Student: What is the target?

Tutor: A DUF2922 domain-containing protein from Savagea, possibly just one domain of it.

Student: Here are the starting sequences.

Target: MKELQLVFLTSLGKRVTYAIPDPRESMTEEEVVDVMQEIIATNAFLIDGGTLTEALEAKVVARDTSIVYAR

Binder, a 79-residue minibinder: MSKFKVYEKPKVKSEFSAESVKEIFELLLRLIKFLMGLKDVKRVADNVVVARNKNGRRVILFFEEDEDGDWHFYLAVEQ

Folding the sequences together gives this model.
């Protein structure tokens, strides 16, 4: 399972991460940054009393689970 | 038991009108559709959209107002 983690800075100086499961296979840096900027531009989200202000990073995280025992 | 895993998205500020919340939902739908490569997108209610992801699993995007008047956006993915 892969997820795309979008990391933002808030107006209160905190880092927040939102995960998008099963992202498409490939995206350019420009495409991802544009999406993050559109999210910021809404200025619509309540984050611990603050708002999103900057796009800090976007990363794809892969998680693999192997069952070594199951009864 | 449950066939869906729910991913909660950030709350929308309560001062927004229901019409503005719908516009924000439409924007988020477009962005999530792009990021996940969603297909077969169908609106099944004013606040609910259903689609399929790249693996053919059902995805549900919906929004609802909580008891404090804050709007929540949710992404649910069929397991």
């Amino acid at each position: 399972m892969k997820e795309l983690q979008l990391v933002f800075l808030t107006s209160l100086g905190k880092r927040v991460t939102y995960a998008i499961p099963d992202p498409r296979e490939s995206m350019t840096e420009e495409e991802v940054v544009d999406v993050m900027q559109e999210i910021i531009a809404t200025n619509a989200f309540l984050i611990d009393g603050g708002t999103l202000t900057e796009a800090l990073e976007a990363k794809v995280v892969a998680r693999d689970t192997s069952i070594v025992y199951a009864r | 038991m449950s066939k869906f895993k729910v991913y909660e998205k950030p709350k929308v500020k309560s001062e927004f009108s229901a019409e503005s919340v719908k516009e924000i939902f439409e924007l988020l739908l477009r962005l999530i559709k792009f990021l996940m490569g969603l297909k077969d997108v169908k609106r099944v209610a004013d606040n609910v959209v259903v689609a399929r992801n790249k693996n053919g699993r059902r995805v549900i995007l919906f929004f609802e107002e909580d008891e404090d008047g804050d709007w929540h956006f949710y992404l649910a993915v069929e397991q």

Where is the site?

Tutor: It spans the target's strand residues Tyr18 to Pro21, the following loop, a helix including Val35 and Thr42, and the loop from Asn43 to Ile47. All structures and outcomes here are computed, not measured. Each trial changes the best binder so far, called the parent.

Student: True or false: changing Ile24 to Leu makes the binder hold less tightly.

Tutor: False; it is predicted to bind more tightly, and becomes the parent. This helix position keeps touching target Ala44 and Phe45 and now reaches Thr42. Leucine branches farther from the backbone, which probably suits this patch.

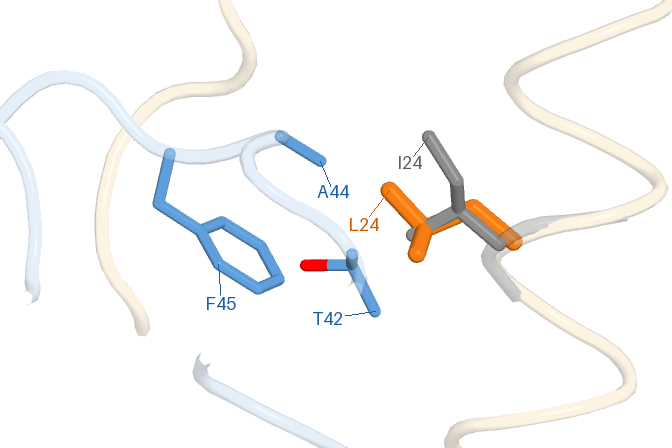
Ile24 to Leu beside target Thr42, Ala44 and Phe45, with the old side chain gray, the new orange and target residues blue. The close-ups each come from a single predicted structure, whose polar contacts are dashed; the discussion ignores those that don't recur across predictions.

Student: What's the verdict on Gly37 to Asp?

Tutor: Neutral in the prediction, so the parent stays. This loop residue now rests against target Arg24, but binder Lys54 loses its salt bridge to target Glu25, perhaps cancelling the gain.

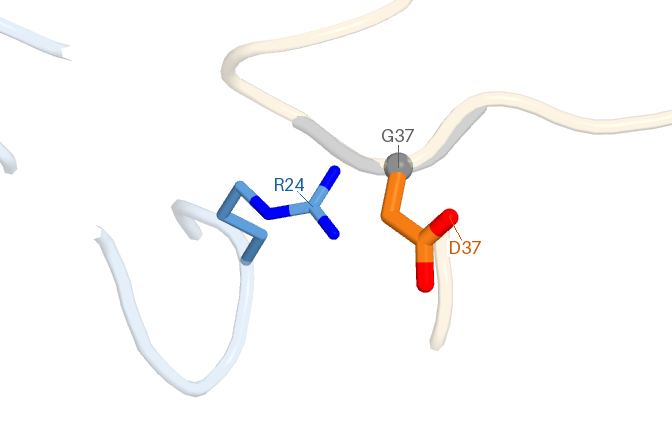
Gly37 to Asp beside target Arg24.

Student: My colleague thinks Glu23 to Lys with Leu24 to Ile binds more poorly. Is that so?

Tutor: Yes, the prediction agrees. Position 23 has no lasting target contact either way, while isoleucine gives up target Thr42. Undoing the earlier gain is the likely cause.

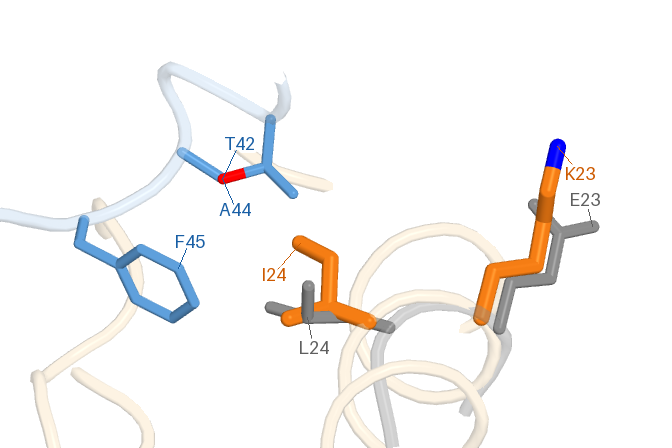
Leu24 to Ile and Glu23 to Lys, with target Thr42, Ala44 and Phe45.

Student: True or false: Lys5 to Glu, Lys11 to Arg, Leu35 to Ala and Gly37 to Tyr make a weaker binder.

Tutor: True, it is predicted to be far weaker. Binder Leu35, on the helix, nestles among target Leu4, Ile20 and Val35; alanine reaches only Ile20 of these. That lost hydrophobic packing may outweigh the contacts Arg11 and Tyr37 make with target Leu46 and Arg24, though no change is isolated.

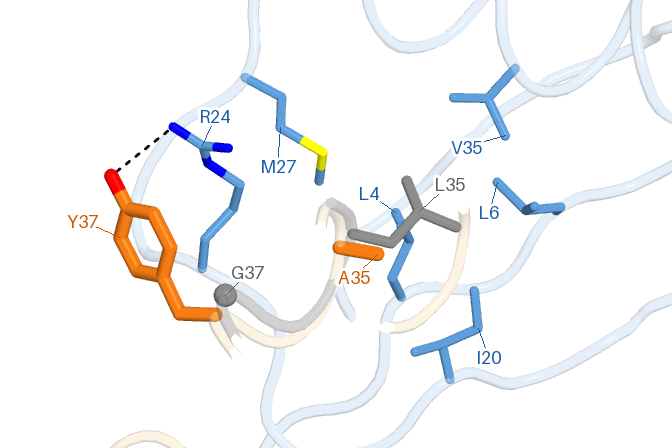
Leu35 to Ala and Gly37 to Tyr, with target Leu4, Ile20, Arg24 and Val35.

Student: Would Lys13 to Arg, Leu27 to Met, Arg30 to Leu and Leu35 to Phe be a step backward?

Tutor: Yes, predicted binding worsens greatly. Phe35 extends to target Leu6, Met27 and Val32, but touching more need not mean fitting better, and the ring may crowd the pocket. Leu30 also forfeits the salt bridge to target Glu38, so the blame is uncertain.

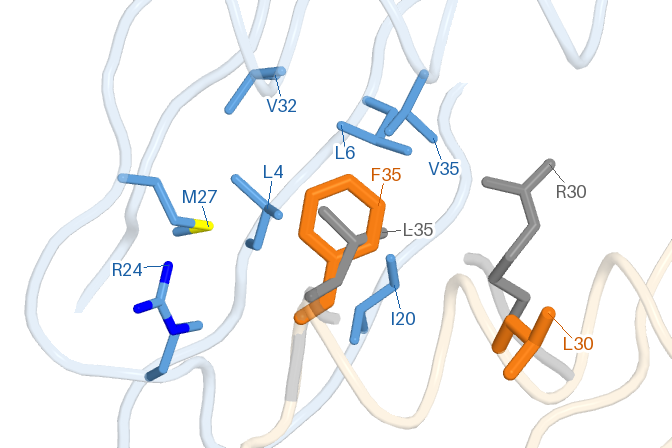
Leu35 to Phe and Arg30 to Leu, with target Leu4, Leu6, Ile20, Met27, Val32 and Val35.

Student: In the model, do Leu24 to Val and Arg30 to Lys tighten or loosen the complex?

Tutor: They loosen the modelled complex. Lysine preserves the salt bridge to target Glu38, but valine, like isoleucine, misses target Thr42, making it the likelier cause.

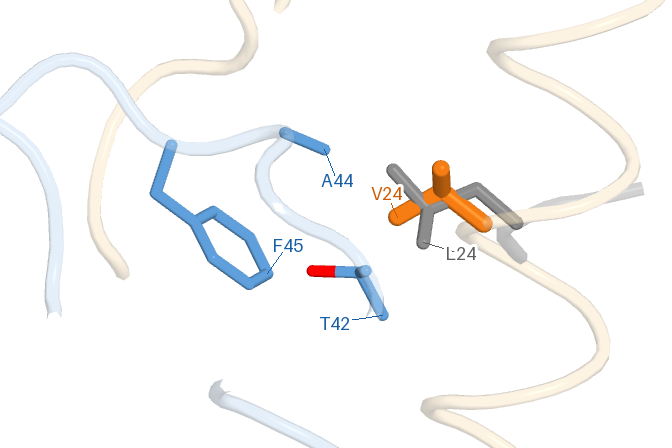
Leu24 to Val beside target Thr42, Ala44 and Phe45.

Student: True or false: the variant with Val12 to Asp, Lys13 to Glu, Leu24 to Ala and Leu28 to Asp binds less tightly.

Tutor: True, far less tightly in the prediction. The binder's loop loses Lys13's hydrogen bonds to target Asn43 and Ala44, and Ala24 falls out of contact. Asp28 gains a hydrogen bond to target Tyr18, but puts a charge against nonpolar Phe45, which is probably costly.

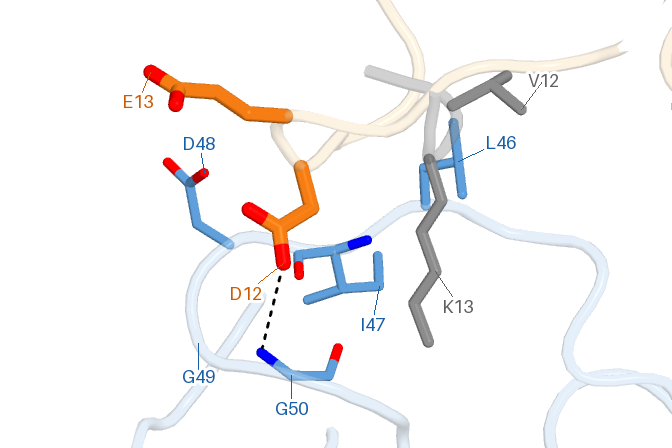
Lys13 to Glu and Val12 to Asp near target Leu46, Ile47 and Asp48, with the old binder laid onto the new pose.

Student: What's the verdict on Phe16 to Ala, Leu24 to Phe, Phe34 to Leu and Met36 to Phe?

Tutor: Very unfavourable for predicted binding, with no reliable placement of the binder. In the parent, positions 16 and 24 meet target Ala44, Phe34 lies against target Arg24, Glu31 and Val35, and Met36 covers target Ile20 and Pro21. Resizing them together plausibly spoils the fit.

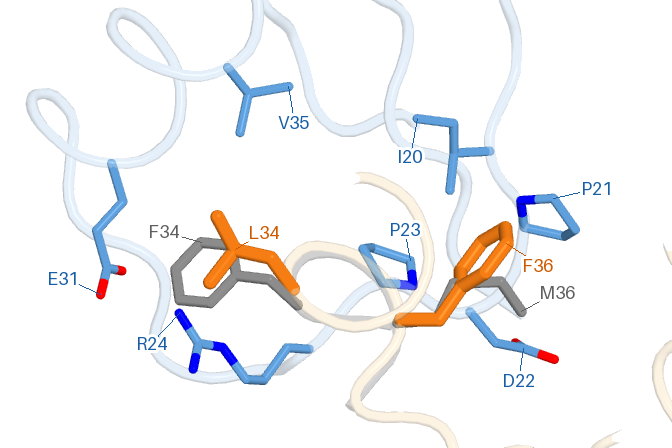
Met36 to Phe and Phe34 to Leu, with target Ile20, Pro21, Arg24, Glu31 and Val35.

Student: My colleague expects poorer binding from Leu35 to Asn, Met36 to Gly, Asn53 to Asp and Leu75 to Arg. Do you agree?

Tutor: Yes, predicted binding is far poorer, and the arrangement is too uncertain to read contacts from. The changes strip away nonpolar side chains around target Ile20 and Pro21. Asp53 might also repel target Asp22, to which asparagine hydrogen-bonds.

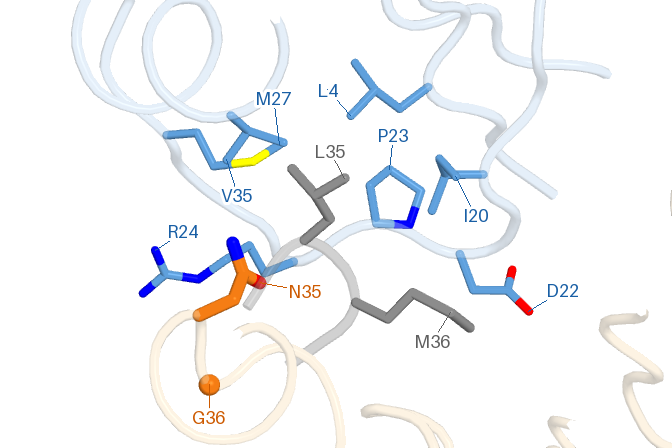
Leu35 to Asn and Met36 to Gly near target Leu4, Ile20 and Val35, with the variant laid onto the parent's pose.

Student: True or false: Leu27 to Gln, Leu31 to Tyr, Leu35 to Pro and Phe73 to Tyr weaken binding.

Tutor: True, the model has it much weaker and cannot dock it convincingly. Proline lacks an amide hydrogen, so it could disturb the helix and position 35's backbone hydrogen bond with target Arg24. Tyrosine may be too bulky where Leu31 meets target Val35, Glu38 and Ile39.

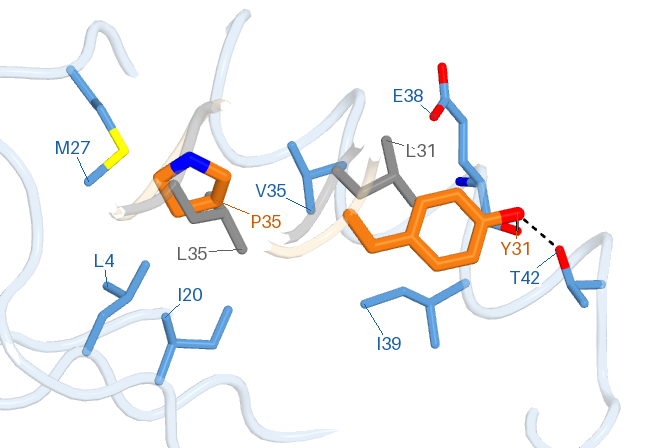
Leu35 to Pro and Leu31 to Tyr, with target Leu4, Ile20, Val35, Glu38 and Ile39.

Student: Would Val12 to Leu with Phe16 to Glu set the binder back?

Tutor: Yes, computed binding worsens. Leu12 still meets target Phe45, but Glu16 only grazes target Ala44, and binder Leu24 and Phe73 lose Phe45. The ring at 16 may support this whole nonpolar cluster.

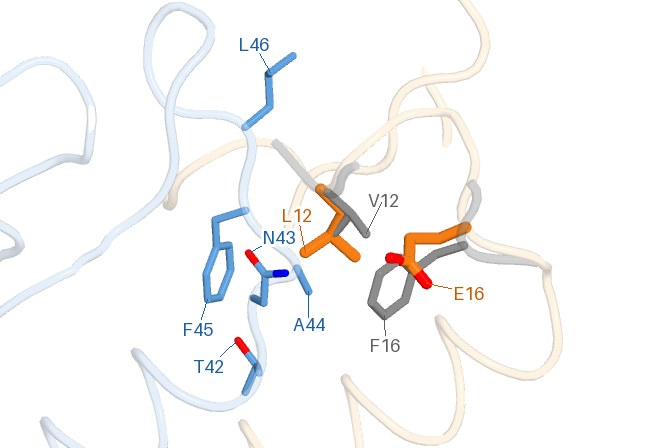
Val12 to Leu and Phe16 to Glu, with target Ala44 and Phe45.

Student: Do Lys9 to Glu, Phe16 to Met, Leu35 to Arg and Met36 to His tighten or loosen the modelled complex?

Tutor: They loosen it greatly in the model, leaving no trustworthy structure. Arginine would bring a charge into the greasy pocket by target Leu4 and Ile20, a plausible cause, though the other changes also replace interface residues.

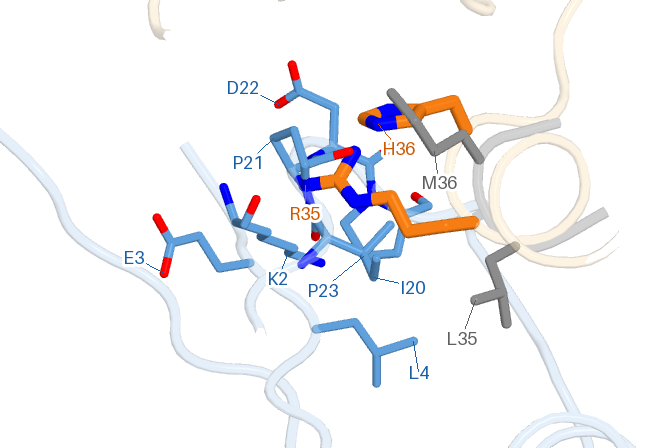
Leu35 to Arg and Met36 to His near target Leu4, Ile20 and Pro21, with the variant laid onto the parent's pose.

Student: True or false: Lys9 to Phe, Gly37 to Asp, Ala51 to Gly and Gln79 to Glu give looser binding.

Tutor: False; predicted binding is tighter, and this becomes the parent. Phe9 gives up a hydrogen bond to the backbone of target Ala19 and just brushes Ile20. Asp37 meets target Arg24 but was neutral alone, and positions 51 and 79 make no lasting contact. The contacts don't explain the gain.

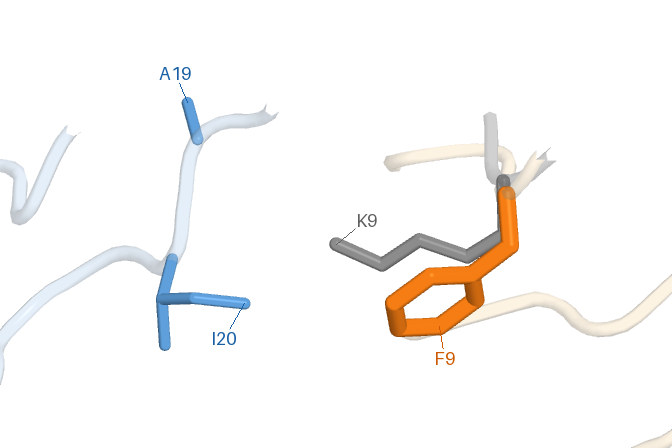
Lys9 to Phe beside target Ala19 and Ile20.

Student: What's the verdict on Val48 to Ala with Glu65 to Lys?

Tutor: Favourable: predicted binding improves, and both changes carry forward. Neither strand position steadily touches the target, before or after. Binder Lys11 gains side-chain contact with target Leu46, but the cause is unclear and presumably indirect.

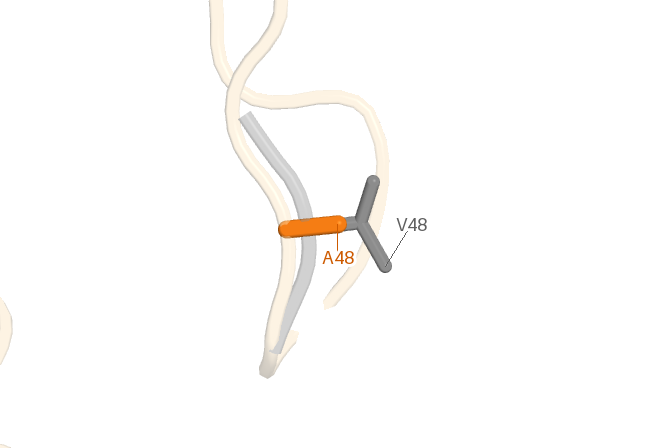
Val48 to Ala, with no target residue near enough to draw.

Student: My colleague thinks Val12 to Lys binds more poorly. Your opinion?

Tutor: The prediction agrees, by a large margin. Val12 only skims target Ala44 and Phe45 in this parent. Lysine settles against Ala44, but binder Lys13 loses its hydrogen bonds to target Asn43, and Lys11 its packing against target Leu46. Valine probably helps hold the loop in position.

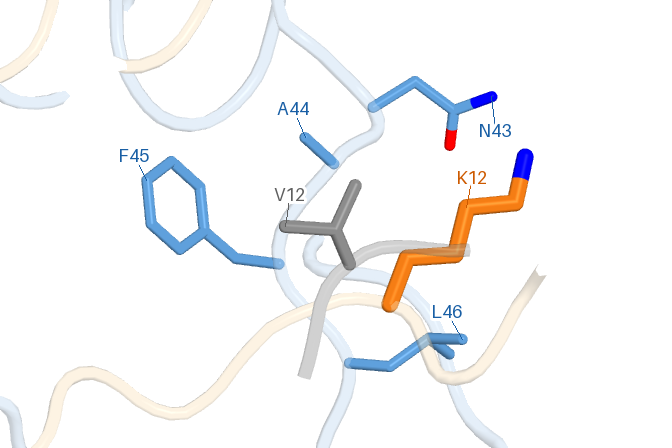
Val12 to Lys, with target Asn43, Ala44, Phe45 and Leu46.

Student: True or false: Ser20 to Glu makes a weaker binder.

Tutor: False; predicted binding barely shifts, and the parent stays. Neither side chain at this helix position keeps contact with the target.

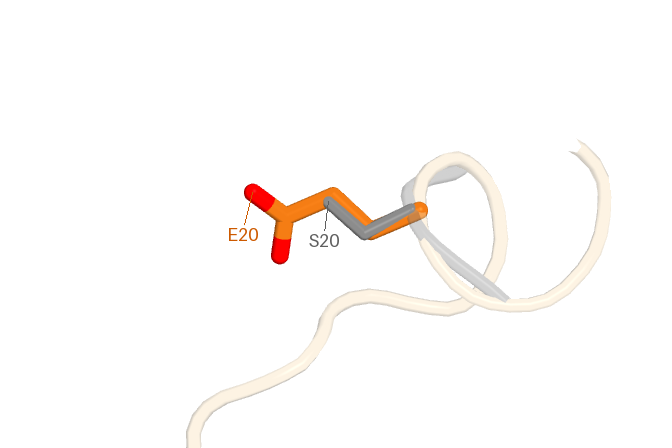
Ser20 to Glu, with no target residue near enough to draw.

Student: Which design is best overall?

Tutor: The one carrying Leu24, Phe9, Asp37, Gly51, Glu79, Ala48 and Lys65. It is predicted to bind far better than the start, with a confidently modelled interface.

Final binder: MSKFKVYEFPKVKSEFSAESVKELFELLLRLIKFLMDLKDVKRVADNAVVGRNKNGRRVILFFEKDEDGDWHFYLAVEE

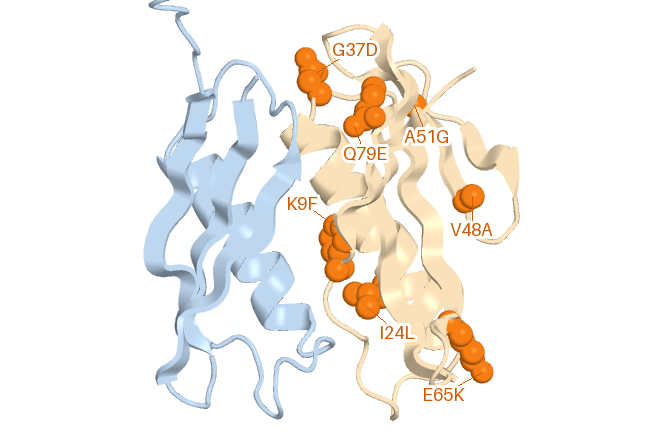
The whole final complex, with the target pale blue, the binder pale orange and side chains that differ from the start as orange spheres.

Student: So what does this target want?

Tutor: The predictions favor a well-fitted nonpolar helix face. Leucine at binder position 24 has the clearest support, reaching target Thr42 where isoleucine and valine do not. Leu35 sits among target Leu4, Ile20 and Val35, flanked by Leu31, Phe34 and Met36, while Phe16 and Leu28 cover target Ala44 and Phe45. Most evidence for these comes from combined changes.

They also favor keeping polar anchors: binder Lys13 hydrogen-bonded to target Asn43 and Ala44, with Val12 beside it, and a positive charge at 30 facing target Glu38. Avoid lysine at 12, and be wary of charges in the nonpolar patches or of replacing Leu35, since every variant that did so fared far worse.